Mutating a nanobody against a Leucobacter FUR family regulator

The target is a FUR family transcriptional regulator from Leucobacter: MAEGYGVPARRIREAGLRVTAARVRVWEALHATPHSSVSELALCLGASGPQASLQTLHNAVNDLTRAGLLRRVELPGSAVARYETRVGDAHHHLQCTRCGHVVDVDCAHVTGACLDGDIAGLGVVSSVEVVFRGLCAECAEELA

The starting nanobody, numbered sequentially along its chain: EVQLVESGGGLVQAGGSLRLSCVASGISLRHRVLAWYRQPPGNERDWVATIRGSTTYYADSVKGRFTVSRDNAKNTLYLQMNSLEPEDTATYYCWDPRSAIWGQGTLVTVSS

The predicted pose of the binder on its target:
Amino acid sequence: MAEGYGVPARRIREAGLRVTAARVRVWEALHATPHSSVSELALCLGASGPQASLQTLHNAVNDLTRAGLLRRVELPGSAVARYETRVGDAHHHLQCTRCGHVVDVDCAHVTGACLDGDIAGLGVVSSVEVVFRGLCAECAEELA
Amino acid sequence: EVQLVESGGGLVQAGGSLRLSCVASGISLRHRVLAWYRQPPGNERDWVATIRGSTTYYADSVKGRFTVSRDNAKNTLYLQMNSLEPEDTATYYCWDPRSAIWGQGTLVTVSS
């Protein structure tokens, strides 16, 4: 029985991974605050529980991503990847150019021929990612 | 160009209080995970406090005495330090892991 871990532990086990404190804590932190980098996770997790090395956190994030429990988000102009627990749908992102805040954009708000994956025989498309660049609602209001 | 500038350090007697500020330019501190670190003379930098949204975290040695906060309108991170002890003597730095930027530091000296 997964002691005190609940839904994250079940998802991890169902994905074929051993349940560890690091994997559960990483998943929960990203579920509560998506779009965090490993460095940001290290600050939050090290502050609230047993200190895990950056290598341990990188390994946990990589394992969870390969297992389909996390999505890696790589944004233009960003030196570090961010991660989220929202997987298995065709959502996209807005990157705020002022504060760096990242907002989920549901697929229903994105249209266009390039999004259907038809590239006229140039290859086989396995995924499409759209990144909007602009201002988050808060930054837009400050500059209005 | 991104900069973090700490201020508010100085000499204070044990039991006293100080408020440190870290003003950011070139980036907005809104939505960021930010931390305070300190480097005692002749030692490595030690983690002091972290703020994520409205949630705060503290090293055991400062818990109950230090409070981290953020003022988004002033783009400033604060560290309120109360009940200071000589062991709190250090250069204090703010840290933004997303930009990988440290401030230049502000010296706090606590005399007995």
């Amino acid at each position: 029985m997964a002691e005190g871990y609940g839904v994250p532990a079940r998802r991890i086990r169902e994905a074929g991974l051993r349940v560890t404190a690091a994997r559960v804590r990483v998943w929960e932190a990203l579920h509560a605050t998506p779009h965090s980098s490993v460095s940001e996770l290290a600050l939050c997790l090290g502050a609230s529980g047993p200190q895990a090395s950056l290598q341990t956190l990188h390994n946990a994030v990589n394992d969870l991503t390969r297992a389909g429990l996390l999505r890696r988000v790589e944004l233009p102009g960003s030196a570090v990847a961010r991660y989220e627990t929202r997987v298995g749908d065709a959502h996209h992102h807005l990157q705020c150019t002022r504060c760096g805040h990242v907002v989920d954009v549901d697929c229903a708000h994105v249209t266009g021929a390039c999004l259907d994956g038809d590239i006229a025989g140039l290859g086989v498309v396995s995924s499409v990612e759209v990144v909007f660049r602009g201002l988050c609602a808060e930054c837009a209001e400050e500059l209005a | 160009e991104v900069q973090l500038v700490e201020s508010g350090g100085g000499l204070v007697q044990a039991g006293g209080s100080l408020r440190l500020s870290c003003v950011a330019s070139g980036i907005s501190l809104r939505h960021r995970v930010l931390a305070w670190y300190r480097q005692p003379p002749g030692n490595e930098r030690d983690w002091v406090a972290t703020i994520r949204g409205s949630t705060t975290y503290y090293a055991d040695s400062v818990k109950g005495r230090f409070t981290v906060s953020r003022d988004n309108a002033k783009n400033t991170l604060y560290l309120q330090m109360n009940s200071l002890e000589p062991e709190d003597t250090a250069t204090y730095y703010c840290w933004d892991p997303r930009s990988a930027i440290w401030g230049q530091g502000t010296l706090v000296t606590v005399s007995s």

All structures and effects on binding described here are computed, and none has been measured.

The first mutant is S28Y + R30P + R98T. In the starting binder, S28 in CDR1 rests on target C99, while R30 lies against target E138 and forms a salt bridge with E142. Binder R98, in CDR3, pairs with target E40, hydrogen-bonds to the backbone of G100 and sits near the like charge of R82. The combination is predicted to be harmful, and no reliable binding pose emerges. Removing arginines that pair with glutamates is a plausible cause, although the mutations cannot be judged separately.

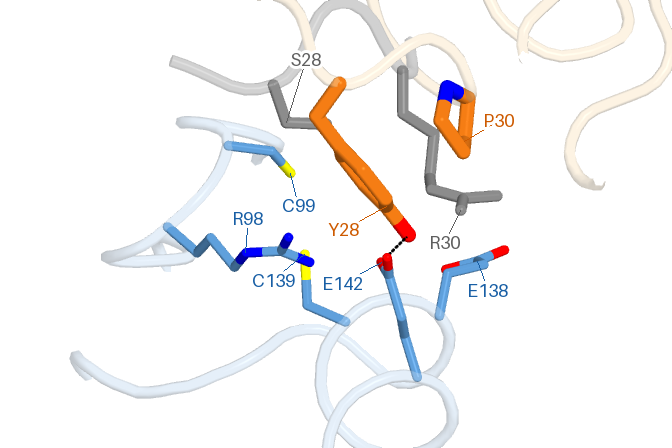
S28Y and R30P near target R98, C99, E138 and E142, with old side chains gray, new ones orange and target residues blue. The close-ups each come from a single predicted structure, whose polar contacts are dashed; only those that persist from model to model count as bonds in the text.

A100E alters a CDR3 alanine that has no lasting contact with the target. It is expected to enhance affinity, and the mutant becomes the incumbent, the best design so far. The glutamate grazes target S39 and V80, while binder W95 eases away from target L43. A longer, polar side chain may reach a surface that alanine cannot, but such faint contacts explain little.

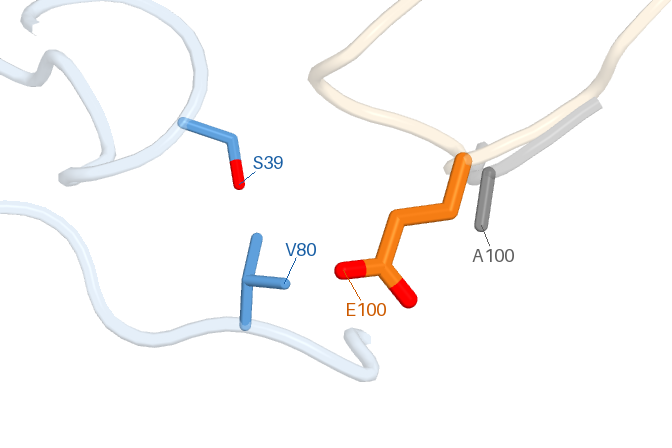
A100E with target S39 and V80.

T50M + R52V + P97T changes CDR2 and CDR3 together. Binder T50 touches target L43, R52 touches C44, and P97 sits against S39, E40 and L43. The mutant is predicted to be very harmful, and its position on the target becomes uncertain. All three residues meet the same target helix, so any of the mutations could spoil the fit.

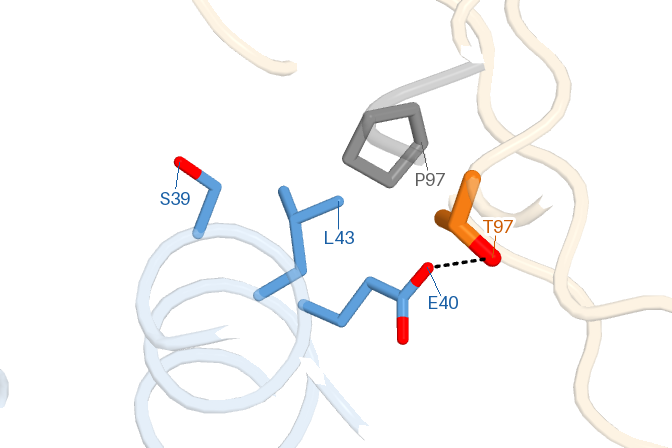
P97T with target S39, E40 and L43.

I27V + P97V shortens a CDR1 isoleucine that only brushes target R98 and replaces the proline lying on target S39, E40 and L43. A large reduction in affinity is expected, with no dependable pose. Valine keeps proline's nonpolar character but lacks the ring that restrains the backbone. CDR3 may need that restraint, though I27V could also contribute.

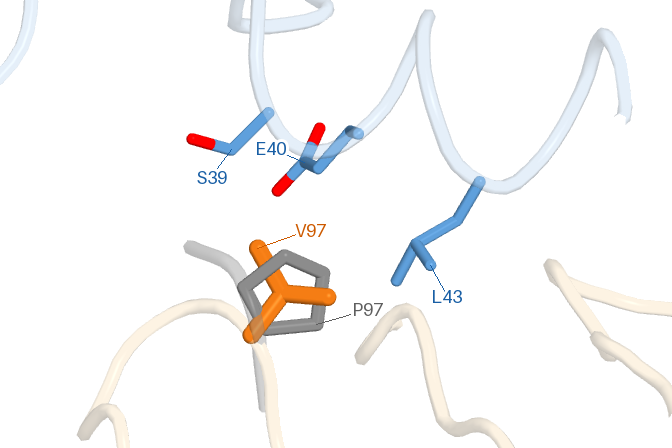
P97V with target S39, E40 and L43.

V33Y enlarges a CDR1 valine that contacts target L43 and C44. This mutation is predicted to be harmful. The tyrosine lies on target E40 and L43 instead, and binder W95 regains L43, but neither position 33 nor binder R52 now reaches target C44. In this setting, the larger ring seems to cost the binder its hold on the cysteine.

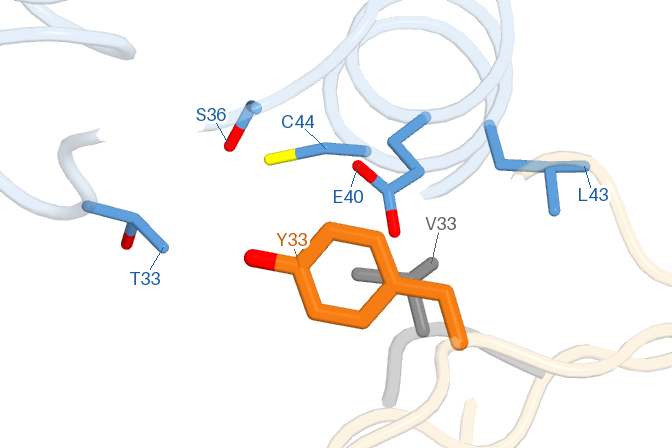
V33Y among target T33, E40, L43 and C44.

In S28Y + W95F, the serine being replaced touches target C99 and shares a backbone hydrogen bond with target R98, while the CDR3 tryptophan hardly reaches L43. The pair is predicted to be helpful and joins A100E in the incumbent. Y28 lies against target R98 and C99 and hydrogen-bonds to the arginine, and F95 settles on target L43, although binder R32 loses its bond to the C99 backbone. Tyrosine probably covers the target loop better than serine, and the smaller phenyl ring may fit more easily beside the leucine. Either could account for the gain.

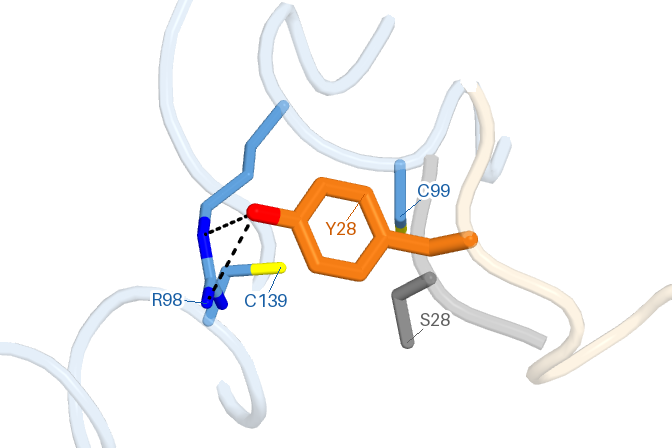
S28Y with target R98, C99 and C139.

L29F + V33Y places two aromatic residues in CDR1. L29 makes no steady contact, whereas V33 now touches target E40, L43 and C44. The mutant is expected to reduce affinity. F29 also stays off the target, and Y33 keeps E40 and C44 but leaves L43. CDR1 gains contacts around target R98 and C99, yet binder T50 loses target L43 and R52 loses target T33 and C44. The loosening of CDR2 may outweigh the gains.

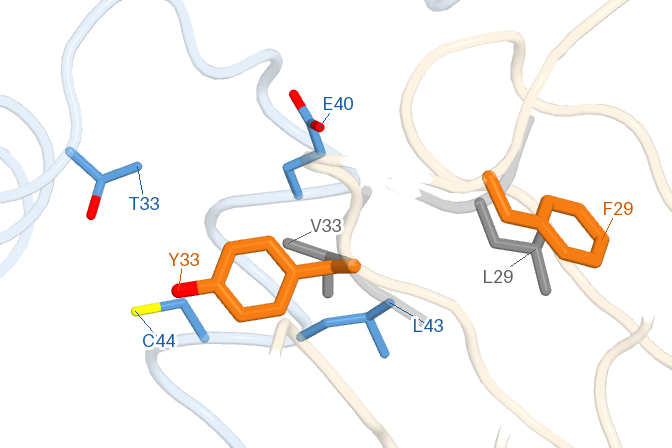
L29F and V33Y, shown with target T33, E40, L43 and C44.

The next mutant is R30F + V33Y + S99N. Binder R30 touches target E138 and pairs with E142, but lies near the positive charge of target R98. Binder V33 contacts target E40, L43 and C44, and S99 in CDR3 has no regular partner. The prediction is that this set is harmful. F30 meets target C139 and E142, N99 skims V80, and binder E100 gains a hydrogen bond to target S39. However, Y33 moves to target T33 and E40, and binder Y57 leaves C44. Losing the salt bridge and nonpolar contact around L43 and C44 may explain the result.

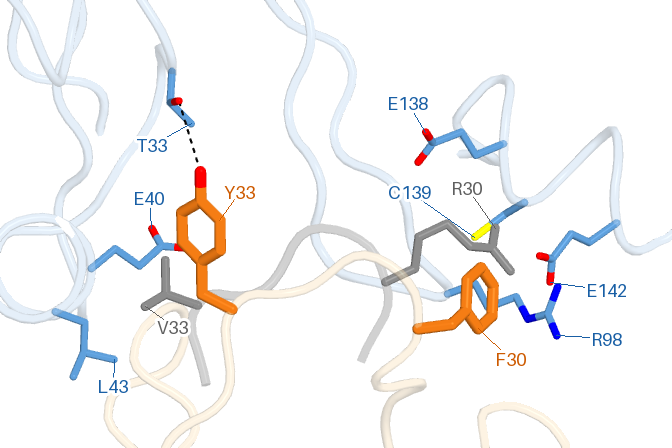
R30F and V33Y with target T33, E40, L43, E138, C139 and E142.

R30F + R32T + V33Y again replaces the arginine paired with target E142 and the valine on target E40, L43 and C44, along with a CDR1 arginine that has no stable contact. Together these mutations are expected to enhance affinity, and all three enter the incumbent. The pose shifts. T32 hydrogen-bonds to target E40, Y33 covers L43 and C44, and F30 has no consistent partner. Binder I27 and H31 reach target C99, and Y28 forms a backbone bond with target R98, while contacts with target H101 and T33 fade. The small hydroxyl side chain at 32 may permit a seating that suits Y33. That remains an inference, since this mutant also lacks the S99N of the previous one.

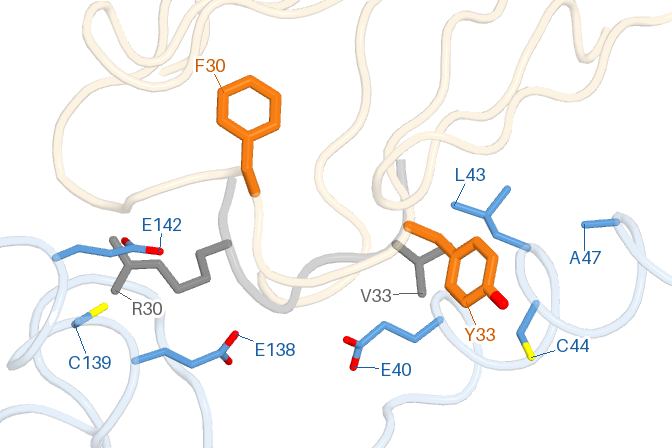
R30F and V33Y, shown with target E40, L43, C44, E138 and E142.

Y28F removes the hydroxyl from the binder ring that rests on target R98 and C99. It is predicted to be harmful. F28 keeps those contacts and the backbone bond, and also touches target E142. Elsewhere, binder H31 and T32 lose their hydrogen bonds to target E142 and E40, and Y33 slips from L43 toward E40. The hydroxyl may help position CDR1, although no bond of its own accounts for the effect.

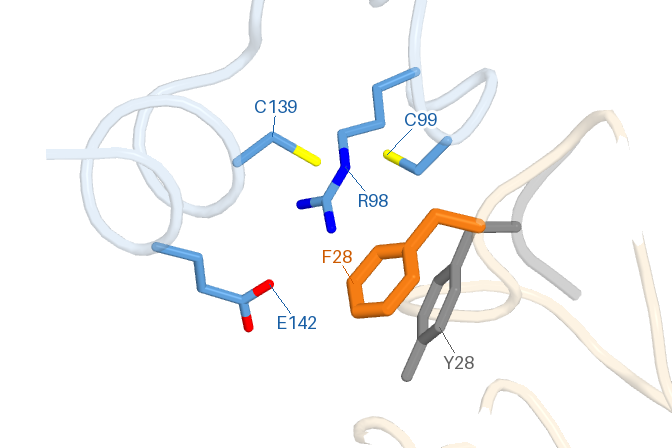
Y28F with target R98, C99, C139 and E142.

Y33L + R98H + E100L replaces the tyrosine on target L43 and C44, the arginine now bonded to the backbone of target C99, and the glutamate that hydrogen-bonds to target S39 and touches V80. Affinity is expected to be sharply reduced, and no convincing complex forms in the model. Histidine has less reach than arginine and leucine cannot make side-chain hydrogen bonds, so several attachments may fail at once.

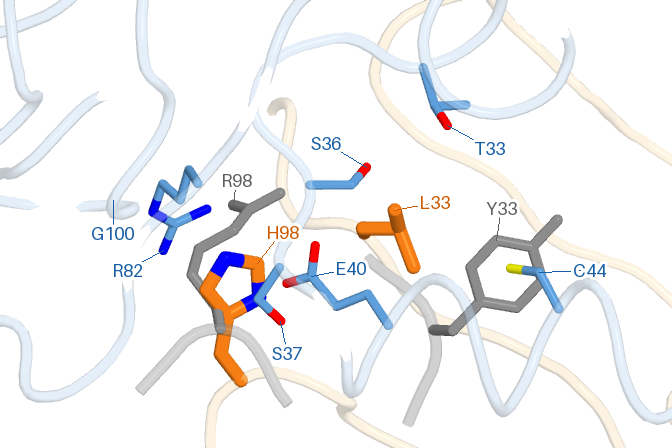
Y33L and R98H near target T33, E40, C44, R82 and G100.

F95Y adds a hydroxyl to the CDR3 ring, which now sits on target S39. Small as it is, the mutation is predicted to be very harmful. Y95 makes only glancing contact with the serine. Binder P97 loses its backbone hydrogen bond to target S37, and H31 loses its bond to E142, despite added contacts at target E40, A47 and H101. There may be no room for an extra polar group here without displacing the loop.

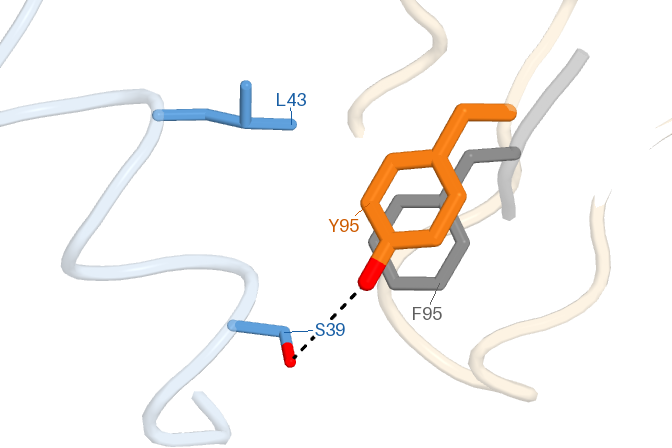
F95Y with target S39 and L43.

Y57F + F95M + R98Y involves the CDR2 tyrosine on target A47, the phenylalanine on target S39 and the arginine bonded to the target C99 backbone. This mutant is expected to reduce affinity greatly, and it cannot be placed with confidence. A flexible methionine may substitute poorly for a flat ring, and tyrosine lacks arginine's charge, but no single cause can be assigned.

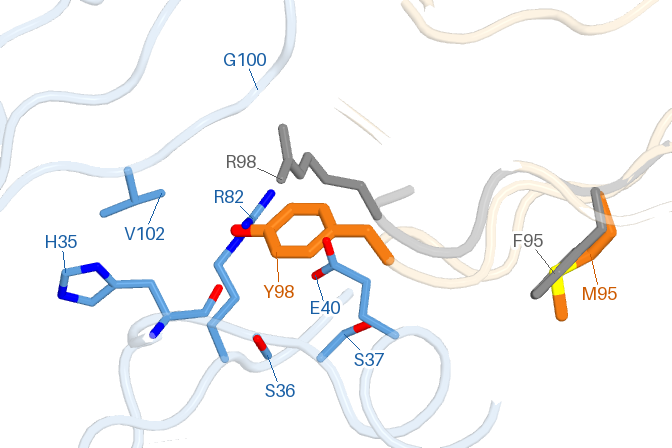
F95M and R98Y, laid onto the incumbent's pose, near target S37, E40, R82 and G100.

I27V + Y28H + Y33S shrinks three CDR1 side chains. I27 touches target C99, Y28 lies along target R98 and C99, and Y33 covers L43 and C44. The combination is predicted to be highly harmful and yields no trustworthy pose. Smaller residues presumably leave too little surface against both the target loop and the helix.

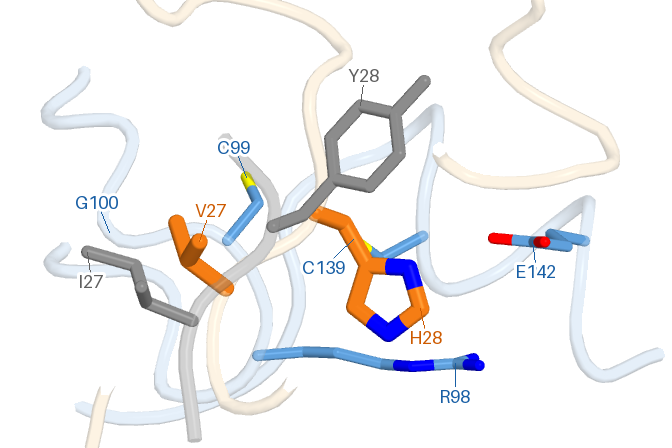
I27V and Y28H with target R98, C99, C139 and E142.

F95L + R98G takes away the CDR3 ring on target S39 and the arginine that binds the backbone of target C99. Here a steep reduction in affinity is expected, and the binding mode is unresolved. Glycine offers no side chain and makes the loop more flexible, while leucine may fill the ring's space poorly.

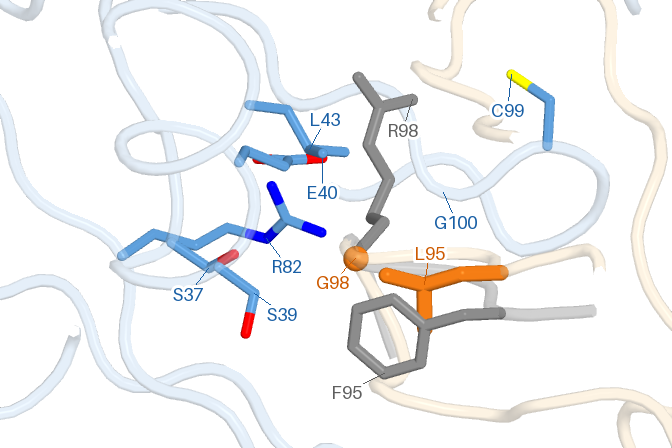
F95L and R98G with target S39, E40, L43, R82 and C99.

T50I swaps a CDR2 threonine, only lightly in touch with target L43, for a larger nonpolar residue. It is predicted to be very harmful. I50 does press against L43, binder W47 reaches target A47, and Y28 hydrogen-bonds to target E142, while binder H31 loses its own bond to that glutamate. The extra bulk may nudge the binder out of position, but the contacts do not explain so large a penalty.

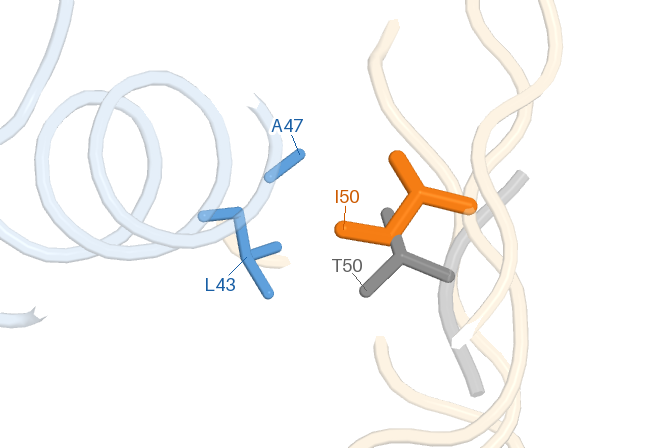
T50I with target L43 and A47.

Y28S + R98L restores serine in place of the tyrosine on target R98 and C99, and replaces the binder arginine bonded to the C99 backbone. The pair is expected to reduce affinity severely, leaving no credible pose. Both residues hold the same target loop, which probably loses aromatic cover and a hydrogen-bond donor together.

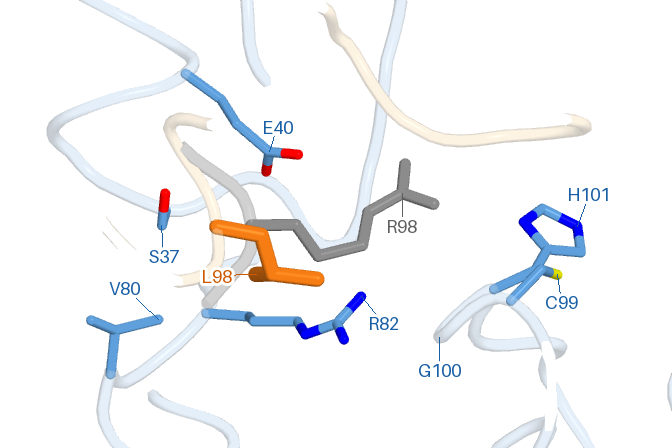
R98L near target S37, E40, R82, C99 and G100.

The best design overall carries S28Y + R30F + R32T + V33Y + W95F + A100E. Its predicted binding is far better than that of the start, with moderate confidence in the modelled interface.

Its sequence is: EVQLVESGGGLVQAGGSLRLSCVASGIYLFHTYLAWYRQPPGNERDWVATIRGSTTYYADSVKGRFTVSRDNAKNTLYLQMNSLEPEDTATYYCFDPRSEIWGQGTLVTVSS

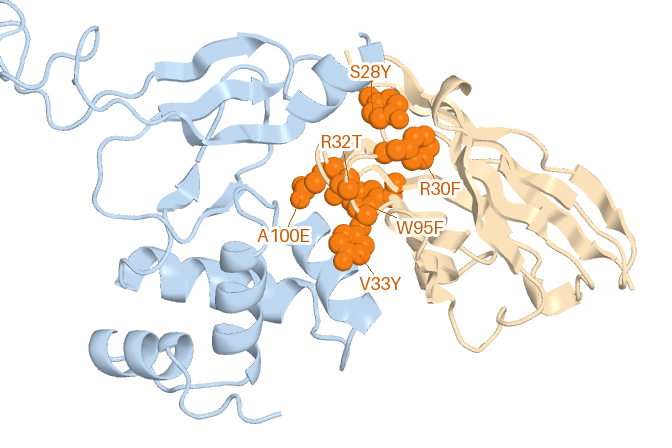
The final complex, with the target pale blue, the binder pale orange and side chains that differ from the start as orange spheres.

The predictions favor a binder that grips both the target helix from S39 to A47 and the loop containing target R98 and C99. On the helix, nonpolar surface comes from binder Y33, A35, Y37, Y57 and P97, mostly around target L43. Tyrosine at 33 is favored only in the mutant that also carries F30 and T32. The helix's polar end suits hydrogen-bonding partners, with binder T32 meeting target E40 and binder E100 meeting target S39. Beside that serine, position 95 prefers phenylalanine to tyrosine.

At the target loop, the predictions favor tyrosine at binder position 28, flanked by I27 and by H31, which also bonds to target E142. Binder R98 and P97 are best retained, since every mutant replacing either loses a reliable pose, though always alongside other mutations. The changes to avoid are removing the hydroxyl at 28, adding one at 95, putting isoleucine at 50 and shrinking several CDR1 contact residues together. Each of these single mutations adds contacts somewhere yet breaks the bond between binder H31 and target E142, which suggests that preserving the existing hydrogen bonds matters more than touching more of the target.